# Designing a minibinder against a TNase-like protein

The target is a TNase-like domain-containing protein from the Bacteroidota/Chlorobiota group.

Target sequence: MQPAYRYHAVVASVYDGDTFRANVDLGFMTWIKNVNFRMFGIDTPELRGVPAAEKEAGYAARDRVLELMPVGAEVLIESTKVGKYGRYLADVYREIDGVEVHVNQTLIDEGHAVPYLV

Starting binder sequence: QEEEEDDESDEEIRRAMEEIKALVAAGNVPAAIAVIRRLAERRVKSARSAAFAVLPKMDPDDRREVIEVVQRLR

The predicted pose of the binder on its target:
Amino acid sequence: MQPAYRYHAVVASVYDGDTFRANVDLGFMTWIKNVNFRMFGIDTPELRGVPAAEKEAGYAARDRVLELMPVGAEVLIESTKVGKYGRYLADVYREIDGVEVHVNQTLIDEGHAVPYLV
Amino acid sequence: QEEEEDDESDEEIRRAMEEIKALVAAGNVPAAIAVIRRLAERRVKSARSAAFAVLPKMDPDDRREVIEVVQRLR
């Protein structure tokens, strides 16, 4: 039997289109607060140290993430890896109007992100 | 009015970004990619930035080639 790496979480903050923090329900009445995540498999425009056109696209991506998973929203996080910089890598899912939305893939499908090979 | 290479390079980058946006708006994806690649020879971050700026404005079917360029500029 393989372990499940899926957790209910509550969005705590969104930094940009691929980086966010969440409070994670580990079960057994145990939570880890403010865990730092990178959205697995995607890359989004940067908000700092880039030309204005990329910064504008980065805010658009960040705004789209906030529409899909606003602060306080309940999400399902699937995470089995830690990234190079100590952020956990996550696939993020949210049920919106009865439909399960894969946030990572939605950003790609809408042109806010590109696939990123790890 | 500066005549140094850096000022002319900034204007070149600005013009290239506007050209890329116009070519994408006209549906000429191959030409837009050619401009992005030429920009990337000297200004990798600007070329990546231009690609990200136009991706949401493109038809989904046209995005693949621009995405491939961004992935190579990373």

Every structure, outcome and effect on binding described here is predicted by computation, not measured.

## Trial 1

Problem: What does p.Asp7Asn, in the binder's helix 1, do to the starting design?

Solution: The two are about level by the score, so the starting design stays. The mutation removes a negative charge, but neither side chain keeps in contact with the target, which probably explains the indifference.

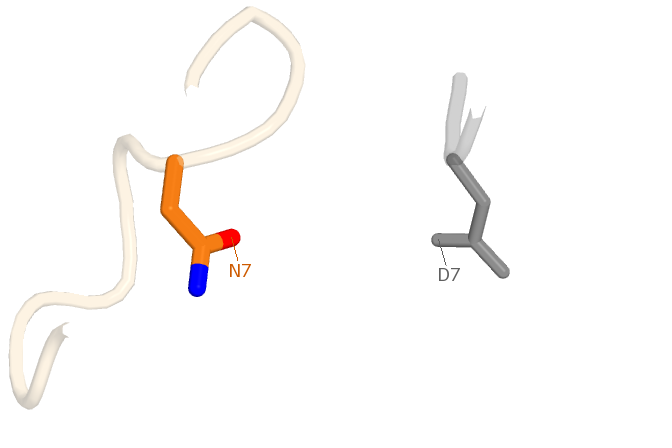
The p.Asp7Asn site with the old binder laid onto the new pose, old side chain gray and new orange; target residues, blue in other close-ups, are too distant to appear. In every panel, a dashed line is a polar contact in that particular model; the discussion ignores those that don't recur across predictions.

## Trial 2

Problem: How does the design fare with p.Arg63Phe in helix 4?

Solution: It is inferior by the score and is discarded. Binder Arg63 hydrogen-bonds to the backbone of target Asp109 and rests against target Glu110 and Gly111. Phenylalanine lies against the same stretch but cannot donate that bond, suggesting that surface contact alone is not enough here.

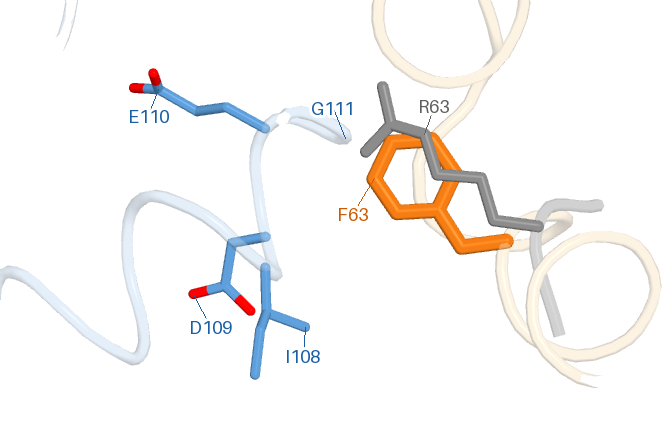
The mutation p.Arg63Phe beside target Ile108, Asp109, Glu110 and Gly111.

## Trial 3

Problem: Does moving a side-chain branch in helix 4, through p.Ile67Leu, matter?

Solution: Yes, the variant is inferior by the score and is dropped. Leucine retains isoleucine's contact with target Val114 and adds target Pro115, while binder Phe52 reaches target Glu54. However, binder Gln71 loses its hydrogen bond to the Pro115 backbone, which may outweigh those gains.

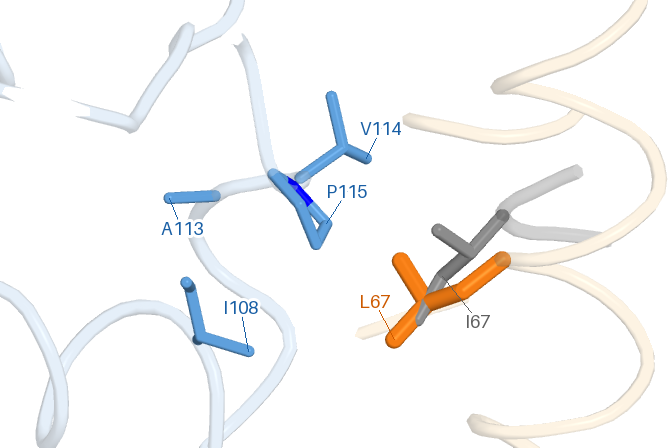
The mutation p.Ile67Leu with target Ile108, Ala113, Val114 and Pro115.

## Trial 4

Problem: What follows from p.Lys45His + p.Arg74Ile, in helix 3 and at the binder's C-terminus?

Solution: By the score, little changes, and the pair is not kept. Either residue at binder position 45 only grazes target Glu54. Isoleucine gives up Arg74's salt bridge to target Asp43 and its contact with target Tyr116. It also removes a positive charge near target Arg38, so the loss and the relief may cancel.

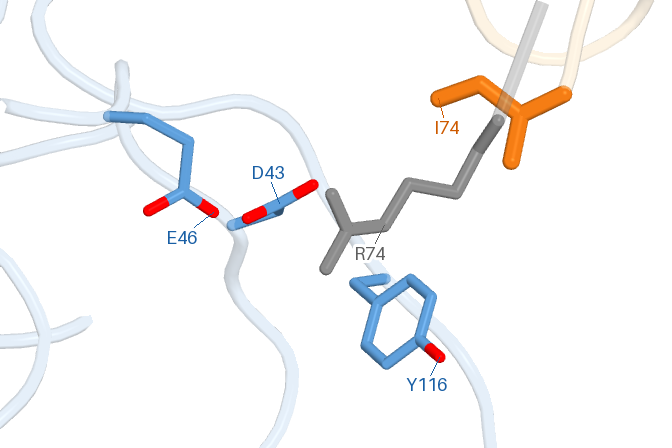
The mutation p.Arg74Ile with target Asp43, Glu46 and Tyr116.

## Trial 5

Problem: How does p.Phe52Trp + p.Arg63Gln, in helices 3 and 4, compare with the best design so far?

Solution: The pair is inferior by the score and is set aside. Binder Phe52 had nestled against target Asp43, Thr44, Pro45 and Val114, while Arg63 bonded to the target backbone. The variant cannot be placed reliably, so contacts cannot tell us whether the larger ring or the shorter, neutral glutamine is responsible.

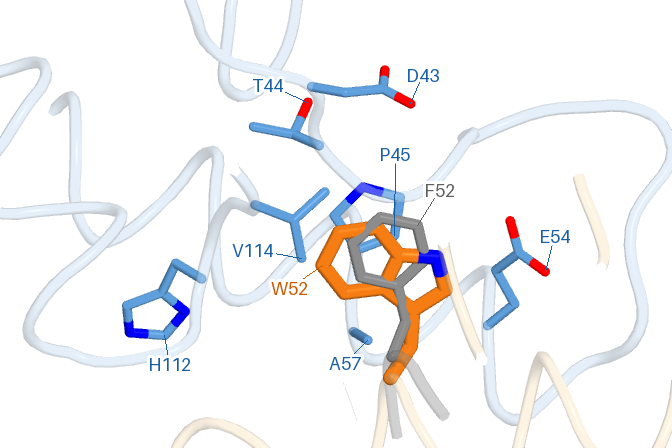
The mutation p.Phe52Trp with target residues including Asp43, Thr44, Pro45 and Val114.

## Trial 6

Problem: What happens with p.Leu55Phe + p.Arg63Lys, in the same two helices?

Solution: The result is far inferior by the score and is not kept. Binder Leu55 and Arg63 both met target Gly111, but the variant has no dependable predicted placement. Phenylalanine may crowd that loop, or lysine may preserve arginine's charge without its reach and bonding geometry. This trial cannot separate the two.

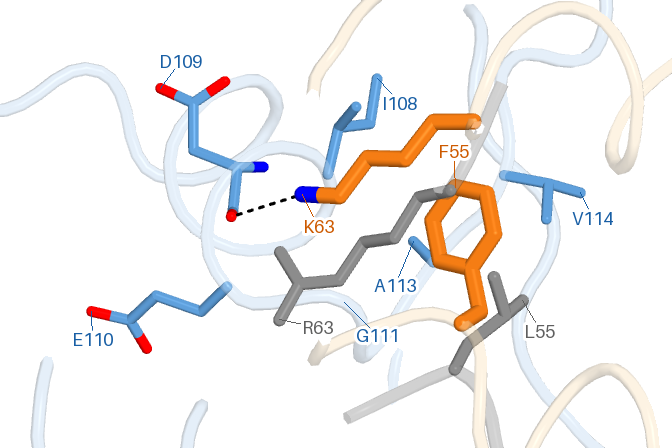
The mutations p.Leu55Phe + p.Arg63Lys with target residues including Asp109, Glu110 and Gly111.

## Trial 7

Problem: What is the effect of a large aromatic ring in helix 4, introduced by p.Ile67Trp?

Solution: It is roughly a tie by the score, and Ile67 stays. Tryptophan extends the contact from target Val114 to target Ile108 and Pro115. Meanwhile, binder Val70 leaves Val114 and binder Arg74 loses its salt bridge to target Asp43, so the extra coverage seems to be paid for elsewhere.

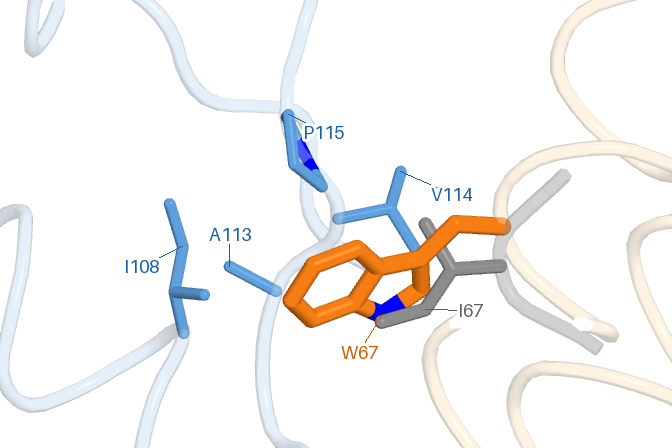
The mutation p.Ile67Trp beside target Ile108, Ala113, Val114 and Pro115.

## Trial 8

Problem: What comes of removing a hydroxyl from helix 3 with p.Ser49Ala?

Solution: This variant is far superior by the score and becomes the best design so far. Serine touched target Pro51 and Glu54, hydrogen-bonding to the latter. Alanine loses the bond but touches both residues and target Ala53. Binder Lys45 also settles against Pro51 and binder Phe52 against Glu54, although the binder's own Ala53 eases away from target Ala53.

A small, nonpolar, helix-favoring residue plausibly seats better here. A hydrogen bond need not repay the cost of taking its polar groups out of water.

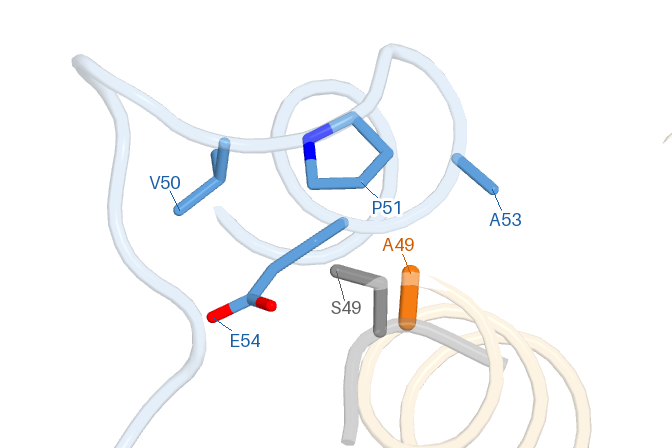
The mutation p.Ser49Ala with target Val50, Pro51, Ala53 and Glu54.

## Trial 9

Problem: With Ala49 in place, what does p.Lys21Arg + p.Ala51Gly, in helices 1 and 3, do?

Solution: Superior by the score, the pair is carried forward. Binder Lys21 had no lasting target contact, whereas arginine brushes target Ala53 and Glu56. Binder position 51 stays off the target, and binder Gln71 gains contact with target Val114. Arginine's reach toward an acidic residue may help, but glycine could also adjust helix 3, so neither earns sole credit.

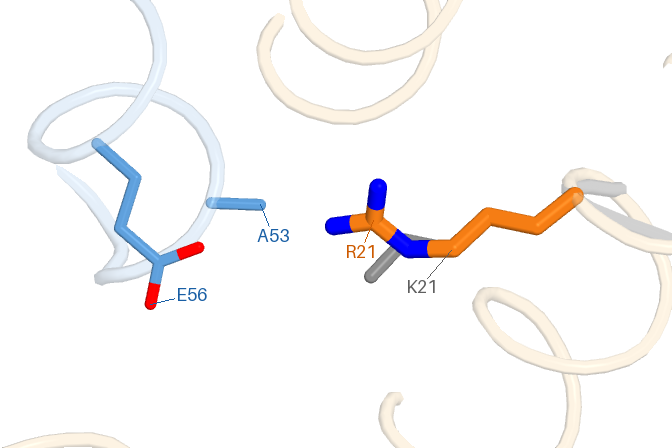
The mutation p.Lys21Arg with target Ala53 and Glu56.

## Trial 10

Problem: How does the design respond to p.Asn28Gln + p.Phe52Trp, in a loop and helix 3?

Solution: The variant is superior by the score, and both mutations are kept. Binder position 28 has no stable target contact either way. Tryptophan retains phenylalanine's contacts with target Thr44, Pro45, Glu54 and Val114 and adds Asp43 and Ala113. In exchange, binder Arg48 loses its salt bridge to target Asp43, binder Arg63 its bond to the target Glu110 backbone, and binder Gln71 its contact with Val114.

The broader ring is the likelier contributor, though it is not tested alone. Its different fate in trial 5 may reflect the accompanying Gln63 or the earlier background sequence.

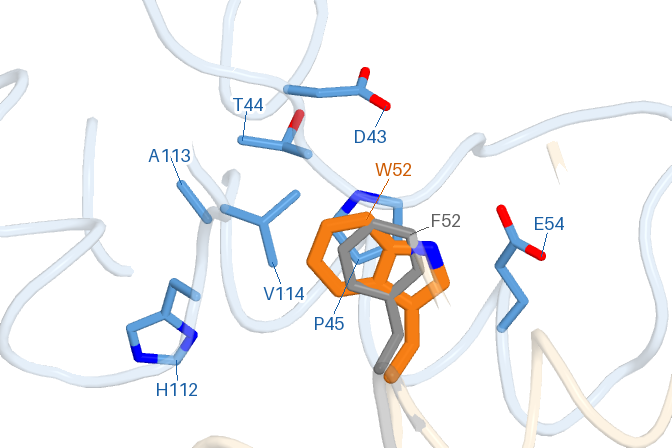
The mutation p.Phe52Trp among target residues including Asp43, Pro45, Glu54, Ala113 and Val114.

## Trial 11

Problem: Where does p.Ala49Tyr + p.Trp52Glu, both in helix 3, leave the design?

Solution: It ends up far inferior by the score, and the pair is rejected. No trustworthy arrangement of the complex emerges. Tyrosine may be too large for alanine's place by target Pro51, Ala53 and Glu54, while glutamate would replace a broad ring with negative charge near target Asp43 and Glu54.

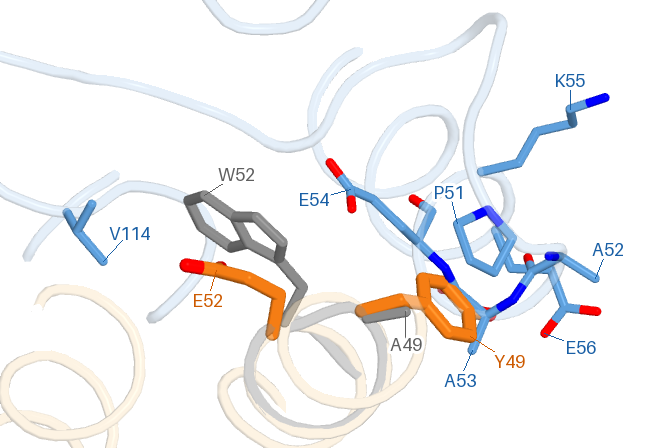
The p.Ala49Tyr + p.Trp52Glu variant laid onto the earlier pose, with target residues including Pro51, Ala53, Glu54 and Val114.

## Trial 12

Problem: What does adding positive charge to helices 2 and 4 with p.Glu41Arg + p.Pro60Lys do?

Solution: The designs are comparable by the score, so neither mutation is retained. Binder position 41 remains off the interface. Where Pro60 only skimmed target Asp109, lysine forms a salt bridge, and binder Arg63 gains a bond to the target Ile108 backbone. These added contacts bring no evident benefit, perhaps because water competes for them.

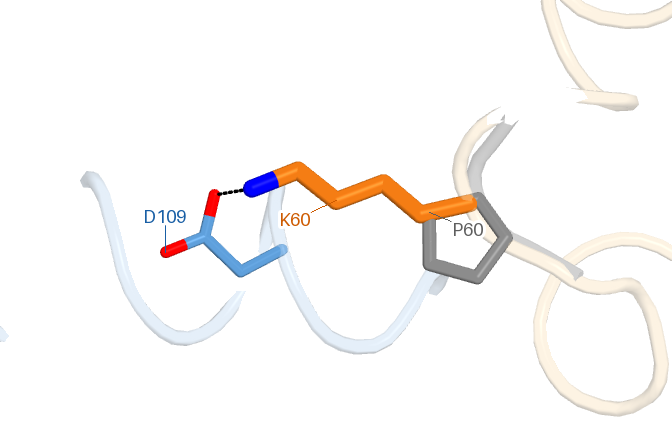
The mutation p.Pro60Lys beside target Asp109.

## Trial 13

Problem: What happens when p.Ser46Ala removes another hydroxyl from helix 3?

Solution: The design is essentially unchanged by the score, and Ser46 stays. Both side chains make only glancing contact with target Pro51. Unlike binder position 49, this site seems too peripheral for the swap to matter.

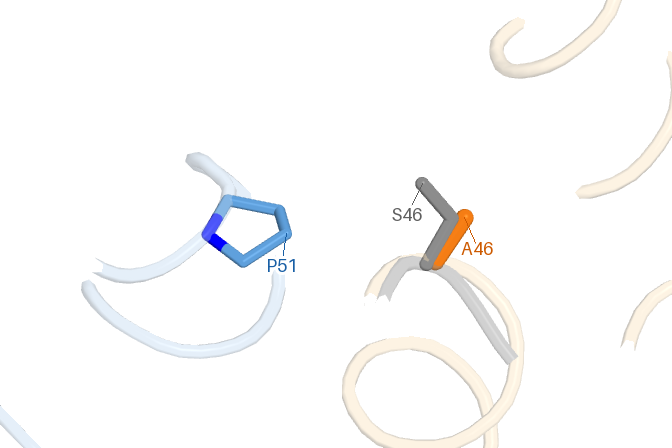
The mutation p.Ser46Ala beside target Pro51.

## Trial 14

Problem: How does the combination p.Ser46Ala + p.Arg63Leu, in helices 3 and 4, fare?

Solution: By the score it is far inferior, and it is dropped. Binder position 46 still just grazes target Pro51. Leucine touches target Asp109 but cannot make arginine's bond to its backbone, while binder Gln71 gains contact with target Val114. Since p.Ser46Ala alone is neutral, the evidence points to p.Arg63Leu, probably through the missing bond, as in trial 2.

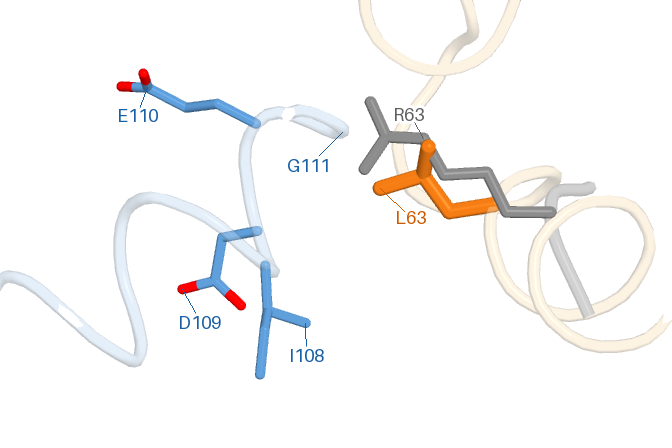
The mutation p.Arg63Leu with target Ile108, Asp109, Glu110 and Gly111.

## Trial 15

Problem: What results from p.Ala49Met + p.Val70Asp, in helices 3 and 4?

Solution: A design far inferior by the score results, and it is not kept. Its position on the target is uncertain. Methionine may overfill the space beside target Pro51, and aspartate would put a charge where valine met the nonpolar target Val114. Either could account for the decline.

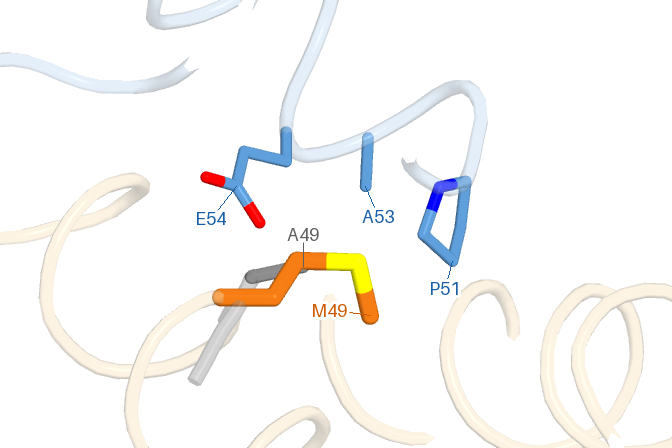
The mutation p.Ala49Met with target Pro51, Ala53 and Glu54.

## Trial 16

Problem: Does p.Arg38Glu + p.Leu73Asn, in binder helices 2 and 4, make a difference?

Solution: Hardly any by the score, so the best design so far stands. Neither position engages the target before or after, which may explain the tolerance. Elsewhere, binder Arg63 gains a bond to the target Ile108 backbone and binder Arg48 loses a salt bridge to target Glu54.

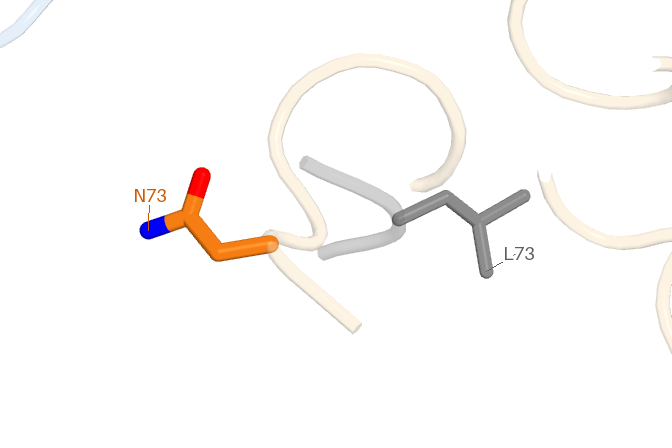
The p.Leu73Asn site with the old binder laid onto the new pose and no target residue near enough to draw.

## Trial 17

Problem: What is the outcome of p.Ala53Asp + p.Pro60Lys, in binder helices 3 and 4?

Solution: The pair proves far inferior by the score and is discarded. Binder Ala53 had lightly touched target Ala53 and Ala57, and binder Pro60 target Asp109; the new contacts cannot be modelled with confidence. Because Lys60 is tolerated in trial 12, suspicion falls on aspartate, a charged group facing small nonpolar residues.

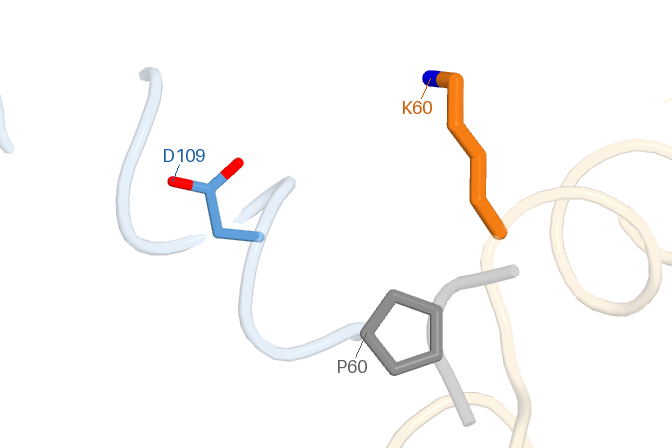
The p.Pro60Lys site beside target Asp109, with the variant laid onto the earlier pose.

## Trial 18

Problem: How does p.Leu55Tyr + p.Gln71Met, in helices 3 and 4, compare?

Solution: It is far inferior by the score and goes no further. Tyrosine keeps leucine's contact with target Gly111 and reaches target Val114. Methionine also meets Val114 but lacks glutamine's bond to the target Pro115 backbone, and binder Val70 loses Val114. The missing bond, crowding around Val114, or both may be responsible.

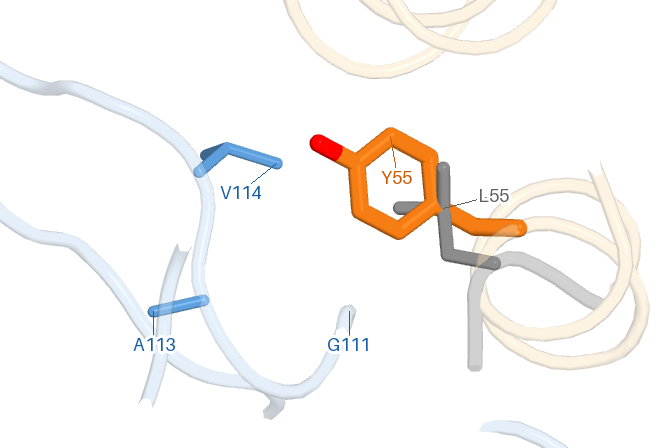
The mutation p.Leu55Tyr with target Gly111, Ala113 and Val114.

## Trial 19

Problem: What does p.Ser46Lys + p.Gln71Ile, again in helices 3 and 4, produce?

Solution: This variant is far inferior by the score and is not adopted. Lysine makes fuller contact with target Pro51 than serine did, and isoleucine trades the bond to the target Pro115 backbone for contact with target Val114. Binder Arg63 gains a backbone bond to target Glu110 and contact with target Gly111. Loss of the Pro115 bond echoes trials 3 and 18, although a cost from Lys46 cannot be excluded.

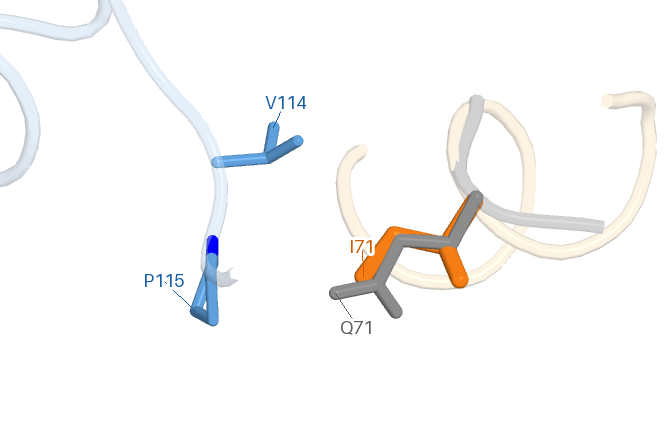
The mutation p.Gln71Ile beside target Val114 and Pro115.

## The final design and what the target wants

The overall best design comes from trial 10 and carries p.Lys21Arg + p.Asn28Gln + p.Ser49Ala + p.Ala51Gly + p.Phe52Trp. It is far superior to the start by the score, and its interface is predicted with confidence.

Final binder sequence: QEEEEDDESDEEIRRAMEEIRALVAAGQVPAAIAVIRRLAERRVKSARAAGWAVLPKMDPDDRREVIEVVQRLR

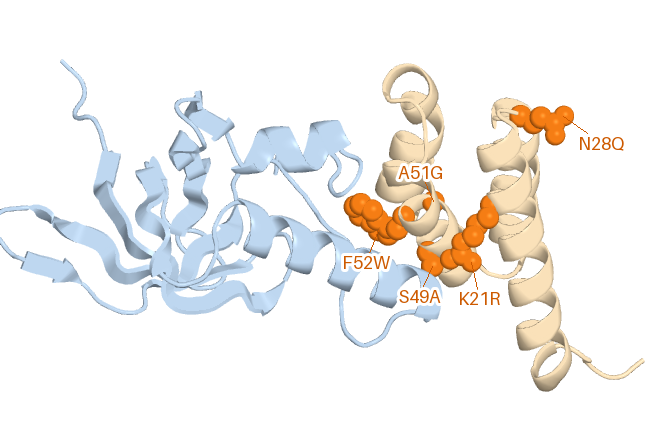
The whole final complex, target pale blue and binder pale orange, with side chains that differ from the start as orange spheres.

On binder helix 3, the predictions favor a small nonpolar residue beside a broad aromatic one. Ala49, the clearest individual gain, fits against target Pro51, Ala53 and Glu54, while Trp52 spans the target loops around Pro45 and Val114. Binder Leu55 and Pro56 cover target Gly111.

On helix 4, they favor side chains that hydrogen-bond to the target backbone: binder Arg63 to Asp109 and binder Gln71 to Pro115. Between them, the nonpolar Ile67 and Val70 meet target Val114. Binder Arg21, Arg48 and Arg74 form salt bridges with target Glu56, Glu54 and Asp43 respectively, though variants lacking either of the last two bridges fare about as well.

The predictions argue against trading the backbone bonds at binder positions 63 and 71 for nonpolar contact. With less certainty, because the mutations come in pairs, they also disfavor bulk at 49, aromatic rings at 55 and acidic side chains at 52, 53 and 70.